# Mutating a nanobody against Methanoplanus glutaredoxin

The target is glutaredoxin from Methanoplanus: MGENLNIVVYTLEICPNCEILKTFIKANGFEYSELDLSDPVNMTELRLNNVFVREAPVLQVGDTFLTSSEIFKEGSVNADTVLPLIKGD

Starting nanobody, numbered sequentially along its chain: DVQLVESGGGLVQAGGSLRLSCAASGFTFDNSQLYWGRQAPGKGREWVSGIIIVFDIIAYASSVKGRFTISRDNAKNTLYLQMNNLKPEDTALYYCVKKEYPRDGSGYTRNKYYYWGQGTQVTVSS

Predicted structure:
């Protein structure tokens, strides 16, 4: 019985950082679902989880959410924060 | 009915500047999702810049970031694109675009749709 890691990336049509994050996740051997950040239903769900978005992307793994300021450090993915999360640590 | 009317295109020398305008009507401007797209001759359409007014989110394609500035005037229902340091590669028909999630009257549908204007031609000579 495998562990169910639900990785979701909230993106926009124009989002260079979304491409960086998606590439990072795939390069580390993980799959993800993609949701449109600009869809009012998705933004409402994020706000109900106390996620207040200022830019794309937003990363969700299970019940944990990271905003762009938490995902990125100096223009690249903060692997010390993101990698343990997507690995299930 | 949604209407998007672009203006401000023209012929300009490389390194020059232009400001595009998009006069919008037929929808609530203040909480809309608006974009600039473009299509160069013989190429597909590409996104240039976007603004999601309700979330105060602005985005740029990497090819134009630092040179182009999207803005709006909510009182005039007008979207702008300030284009600086223009290059021949920027030559294209520029479109004002509205993104919408229409509903079918049942409260059921999440399909997105794009309304495109007629476009305004920008030509950058070297």
């Amino acid at each position: 019985m495998g562990e169910n890691l639900n990785i979701v990336v909230y993106t926009l049509e124009i989002c260079p950082n979304c491409e960086i994050l998606k590439t990072f996740i795939k390069a580390n051997g993980f799959e993800y679902s993609e949701l449109d950040l600009s869809d009012p239903v998705n933004m409402t769900e994020l706000r109900l989880n106390n996620v207040f978005v200022r830019e794309a992307p937003v990363l969700q793994v299970g019940d944990t959410f990271l905003t762009s300021s938490e995902i990125f450090k100096e223009g690249s993915v903060n692997a010390d924060t993101v990698l343990p999360l997507i690995k299930g640590d | 009915d949604v209407q998007l009317v672009e203006s401000g295109g023209g012929l300009v020398q490389a390194g020059g500047s232009l400001r595009l305008s998009c006069a919008a009507s037929g929808f609530t401007f203040d909480n809309s999702q608006l974009y600039w797209g473009r299509q160069a001759p013989g190429k597909g359409r590409e996104w240039v810049s976007g603004i999601i007014i309700v979330f105060d989110i602005i985005a740029y394609a990497s090819s134009v970031k630092g040179r182009f500035t999207i803005s709006r005037d909510n009182a005039k229902n007008t979207l702008y694109l300030q284009m600086n340091n223009l290059k021949p590669e920027d030559t294209a028909l520029y479109y004002c675009v509205k993104k919408e999630y229409p509903r079918d009257g049942s409260g059921y549908t999440r399909n997105k749709y794009y309304y495109w204007g007629q476009g305004t031609q920008v030509t950058v000579s070297s």

All structures and binding effects here are computed predictions, not measurements, and may be mistaken.

## Y101F/R110S

In the binder's CDR3, Tyr101 hydrogen-bonded to target Asp36 and lay against Asp39 and Pro40, while Arg110 formed a salt bridge with Asp39. The pair was predicted to be strongly deleterious. No reliable complex emerged, and the loss could not be assigned to either mutation.

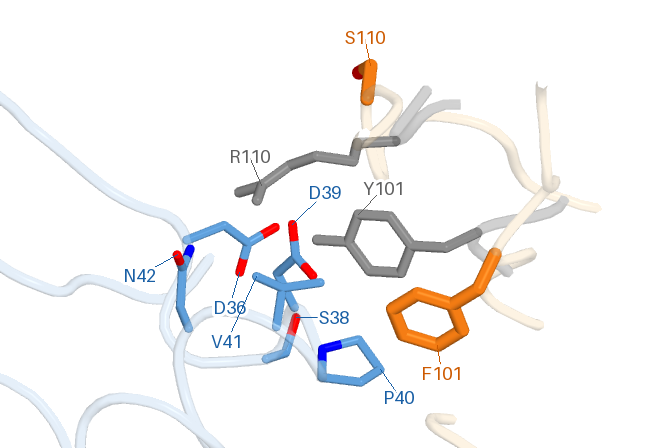
Y101F/R110S overlaid on the parent's pose near target Asp36, Asp39 and Pro40, with old side chains gray, new ones orange and target residues blue. Dashes in these pictures mark polar contacts in a single prediction; the discussion ignores those that don't recur across predictions.

## I52K/G107S/Y108G

Ile52 in CDR2 touched target Ser38, whereas CDR3's Gly107 and Tyr108 had no lasting target contact. This candidate was predicted to impair binding severely. Its placement was uncertain, and either the added charge or altered loop flexibility could have been responsible.

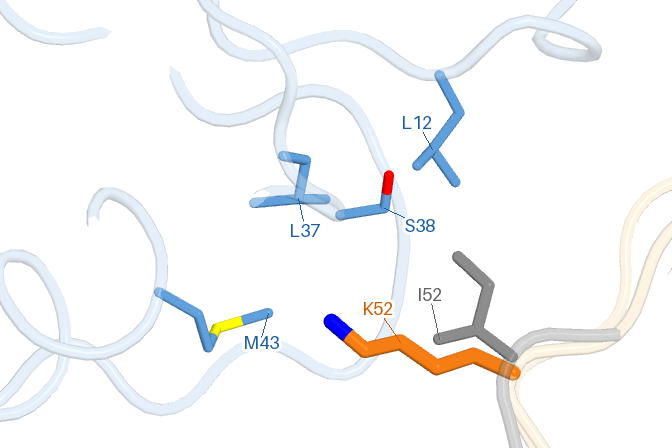
I52K superimposed on the parent's pose beside target Leu12 and Ser38.

## K99R

CDR3's Lys99 formed salt bridges with target Glu13 and Asp36 and a hydrogen bond with Ser38. Arginine brought a large predicted loss, with no dependable binding geometry. Since the charge was retained, the site probably suited lysine's compact ammonium group better than a broad guanidinium.

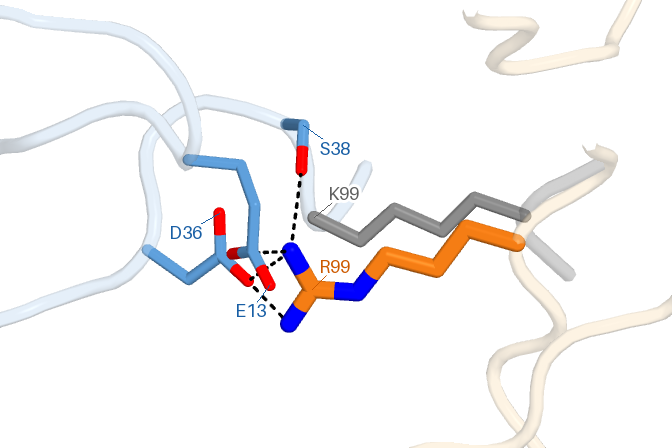
K99R with target Glu13, Asp36 and Ser38.

## I52K

The binder's Ile52, resting against target Ser38, now changed alone. Lysine was predicted to be highly deleterious, and the model found no convincing complex. This mutation was thus sufficient for a large loss, perhaps because it put a charge into a snug, poorly hydrated space.

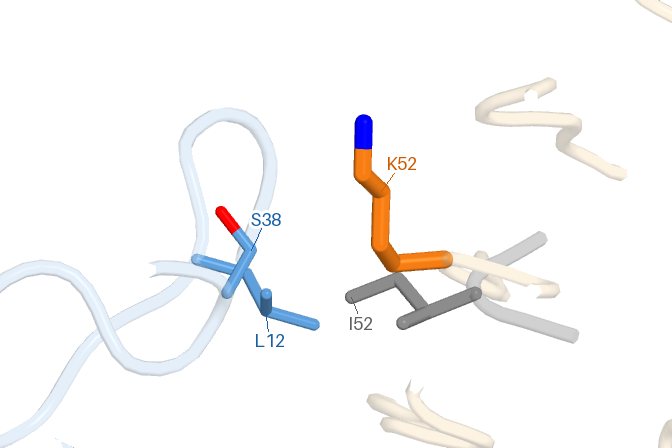
I52K next to target Leu12 and Ser38.

## Q33S/K99H

Gln33 in CDR1 hydrogen-bonded to target Ser38, including its backbone, and binder Lys99 bridged Glu13 and Asp36. The result was a steep predicted loss without a trustworthy pose. Serine may have lacked reach, and mostly uncharged histidine would be a poor salt-bridge partner, but their effects were not separated.

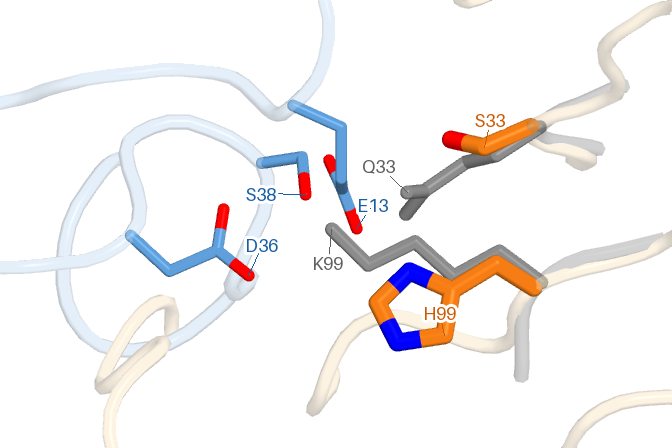
Q33S/K99H placed on the parent's pose by target Glu13, Asp36 and Ser38.

## Y101T

Threonine replaced the binder's Tyr101, which contacted target Asp36, Asp39 and Pro40. The mutation was predicted to impair binding greatly, leaving the docking unresolved. Threonine retained a hydroxyl but was probably too short to cover the same surface.

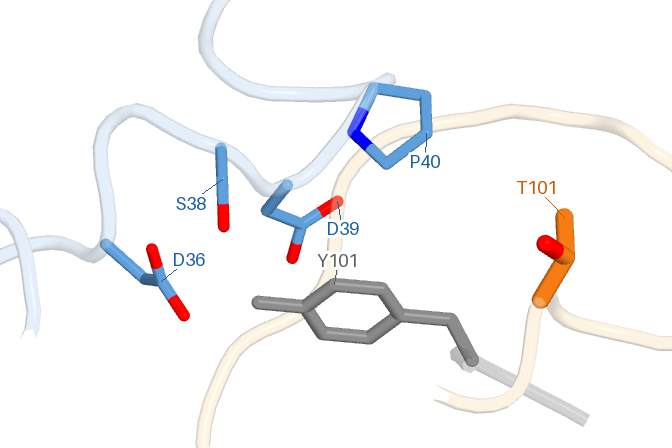
Y101T overlaid on the parent's pose near target Asp36, Asp39 and Pro40.

## I57Y/Y108G

CDR2's Ile57 leaned against target Arg54, and binder Tyr108 had no steady partner on the target. Together the mutations were predicted to be beneficial, and this candidate became the parent. Tyr57 met target Leu12 and Glu55, while neighbouring Phe55 gained contacts with Leu12, Leu37 and Val53. Gly108 stayed out of the interface. Fuller coverage of this hydrophobic patch plausibly explained the gain, although neither mutation was tested alone.

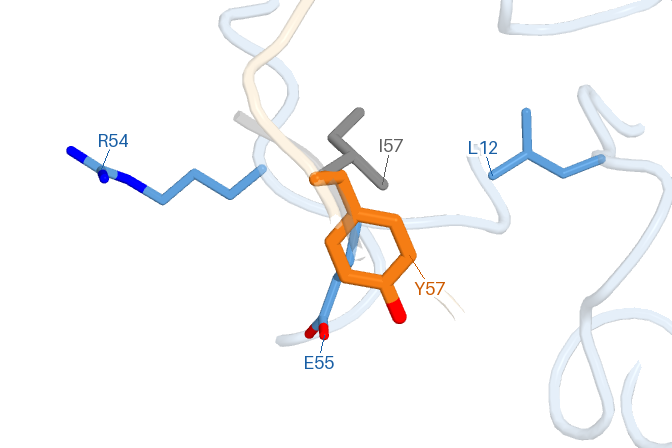
I57Y with target Leu12, Arg54 and Glu55.

## V54F/K99N

CDR2's Val54 touched target Met43, and binder Lys99 still paired with Glu13 and Asp36. The combination was predicted to be very deleterious. Phe54 sat against Pro40 instead, Asn99 only grazed Ser38, and binder Gln33 lost a hydrogen bond to Ser38. The missing salt bridges were a likely cause, though the bulkier ring may have contributed.

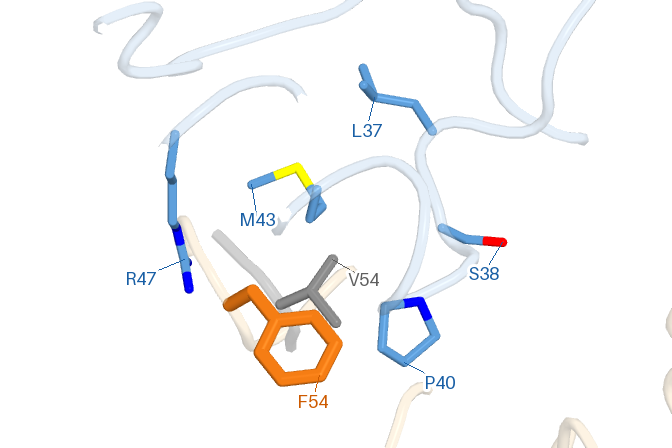
V54F among target Pro40, Met43 and Arg47.

## Y35G/I52R/Y57K

CDR1's Tyr35 hydrogen-bonded to target Glu13 and touched Ile14. Binder Ile52 and Tyr57 both contacted Leu12, with Tyr57 also reaching Glu55. A large predicted loss followed, and no credible complex was obtained. Removing a ring while placing positive charges beside a leucine offered several possible causes.

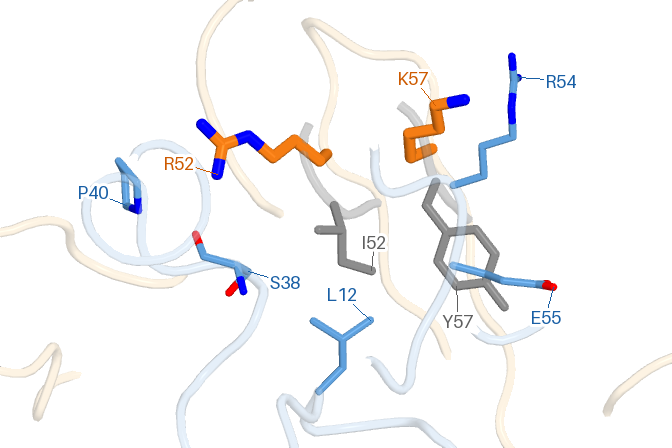
I52R/Y57K superimposed on the parent's pose near target Leu12, Arg54 and Glu55.

## F55V

CDR2's Phe55 spread across target Leu12, Leu37, Met43, Val53, Arg54 and Glu55. Valine was predicted to impair binding. It kept only Leu37, and binder Tyr57 lost Leu12 and Glu55, although Tyr101 gained a hydrogen bond to Ser38. The large ring apparently both filled the patch and supported its neighbour.

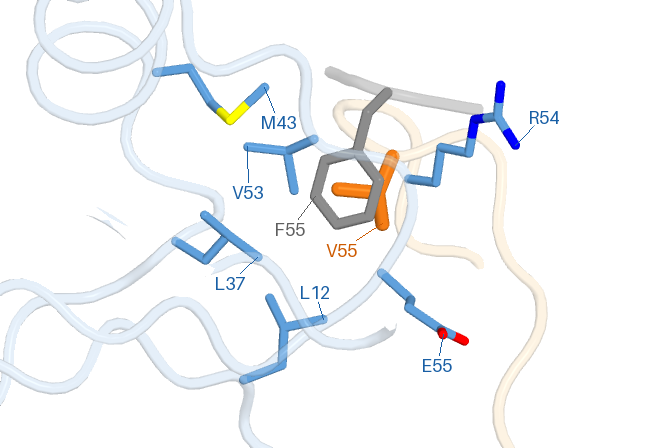
F55V with target Leu12, Leu37, Met43 and Val53.

## Y101F

The binder's Tyr101 hydrogen-bonded to target Asp36 and lay along Asp36, Asp39 and Pro40. Removing its hydroxyl gave a predicted gain, and the mutation was carried into the parent. Phe101 lost the hydrogen bond but kept the other contacts and added Ser38. Given the threonine result, the ring seemed to matter more than the hydroxyl. The contacts did not explain why Y101F had fared so differently with R110S in the starting design.

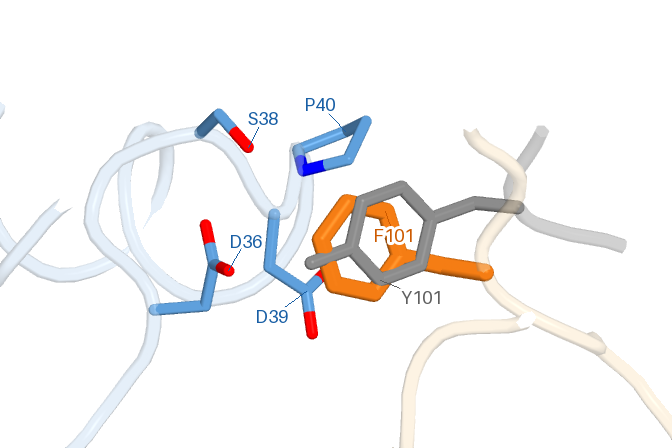
Y101F against target Asp36, Ser38, Asp39 and Pro40.

## V54F/Y57I/R103Y

Binder Val54 touched target Ser38 and Met43, Tyr57 touched Leu12, and CDR3's Arg103 had no persistent contact. These mutations were predicted to impair binding sharply, and no well-defined pose remained. Crowding at position 54 or loss of the Tyr57 ring could have mattered, but neither was isolated.

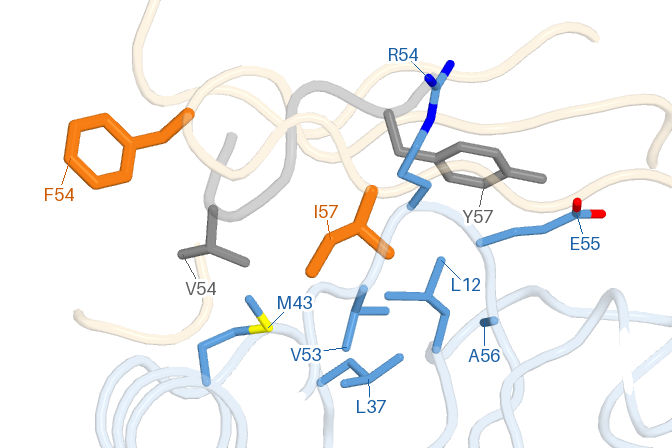
V54F/Y57I near target Leu12, Met43 and Arg54.

## Y35F

The binder's Tyr35 hydrogen-bonded to target Glu13, with its ring against Glu13 and Ile14. Phenylalanine was predicted to be strongly deleterious, giving no reliable placement. Unlike at position 101, this hydroxyl appeared essential, presumably because it helped satisfy the Glu13 carboxylate.

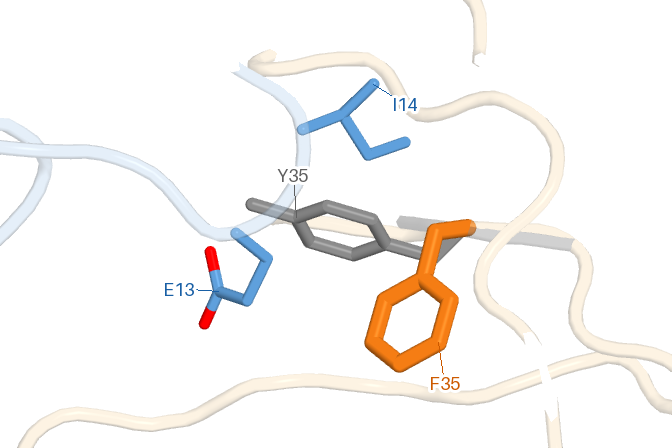
Y35F overlaid on the parent's pose beside target Glu13 and Ile14.

## Y114K

CDR3's Tyr114 also hydrogen-bonded to target Glu13 and rested against it. The predicted loss with lysine was large, and the binding mode became uncertain. Binder Lys99 and Lys112 already paired with that glutamate, so another cation may have added repulsion while sacrificing the ring.

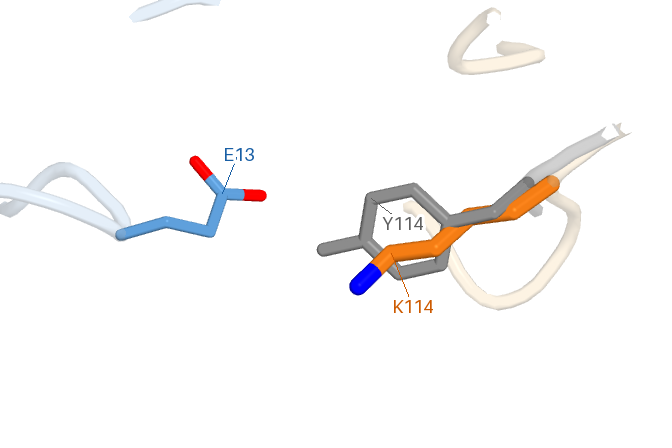
Y114K placed on the parent's pose next to target Glu13.

## I52K/V54I

Binder Ile52 contacted target Leu12, and Val54 contacted Ser38 and Met43. Changing both was predicted to be highly deleterious, with no convincing complex. Lysine at 52 had been enough for such a loss earlier, so this said little about Ile54.

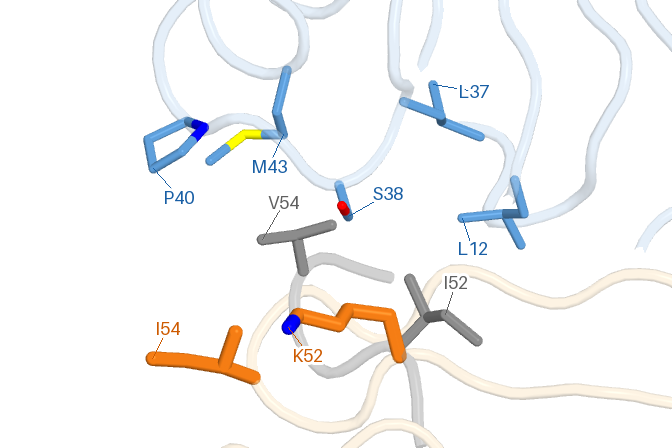
I52K/V54I with target Leu12, Ser38 and Met43.

## F29V/Q33N/R110S

CDR1's Phe29 had no steady target contact, and Gln33 hydrogen-bonded to target Ser38. Binder Arg110 by now only brushed Leu35, Asp39 and Asn42. This candidate was predicted to improve binding, and all three mutations were kept. Asn33 retained only the backbone hydrogen bond to Ser38, Ser110 skimmed Leu35, and Val29 stayed clear. Binder Val54 gained contact with Pro40 and a backbone hydrogen bond to Arg47. CDR2 may have seated more closely, and Arg110 probably had little left to contribute, but no single mutation could be credited.

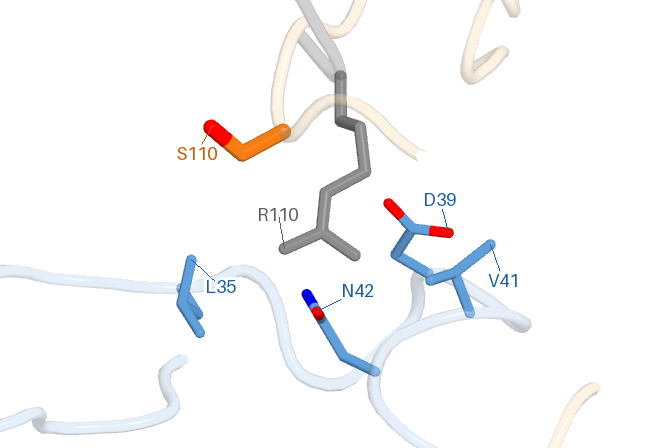
R110S near target Leu35, Asp39 and Asn42.

## What this target wants from a binder

The best design carried F29V/Q33N/I57Y/Y101F/Y108G/R110S. It had a confidently modelled interface and a large predicted gain over the start.

Its sequence: DVQLVESGGGLVQAGGSLRLSCAASGFTVDNSNLYWGRQAPGKGREWVSGIIIVFDYIAYASSVKGRFTISRDNAKNTLYLQMNNLKPEDTALYYCVKKEFPRDGSGGTSNKYYYWGQGTQVTVSS

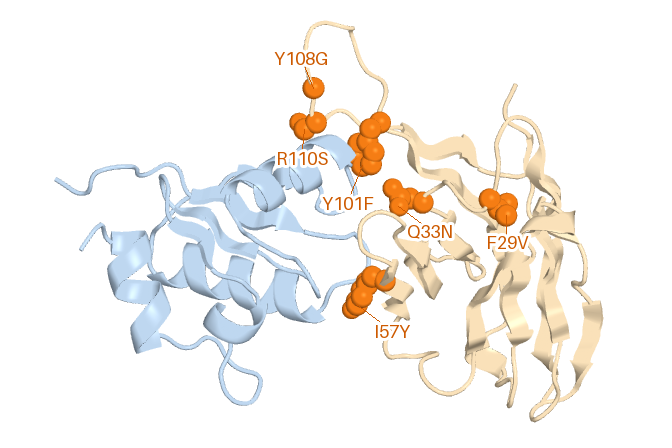
The final complex, with the target pale blue, the binder pale orange and mutated side chains as orange spheres.

The predictions favored precise polar partners for target Glu13 and Asp36. Binder Lys99 and Lys112 supplied salt bridges, and Tyr35 and Tyr114 hydrogen-bonded to Glu13. Framework Trp47 and CDR2's Ala59 covered the adjacent Ile14, though they, like Lys112, were never varied.

Across target Leu12, Leu37, Met43 and Val53, the favored surface was largely hydrophobic, with aliphatic Ile52 and Val54 and aromatic Phe55 and Tyr57 on the binder. Along target Asp36 to Asp39, the best design used the Phe101 ring, with Asn33 bonded to the Ser38 backbone.

The predictions argued against positive charge at binder position 52, small side chains at 55 or 101, and lysine at 114. Even the conservative K99R and Y35F were costly. Y101F and R110S lost together in the starting design yet both appeared in the final one, so a mutation's predicted value needed checking in its current parent.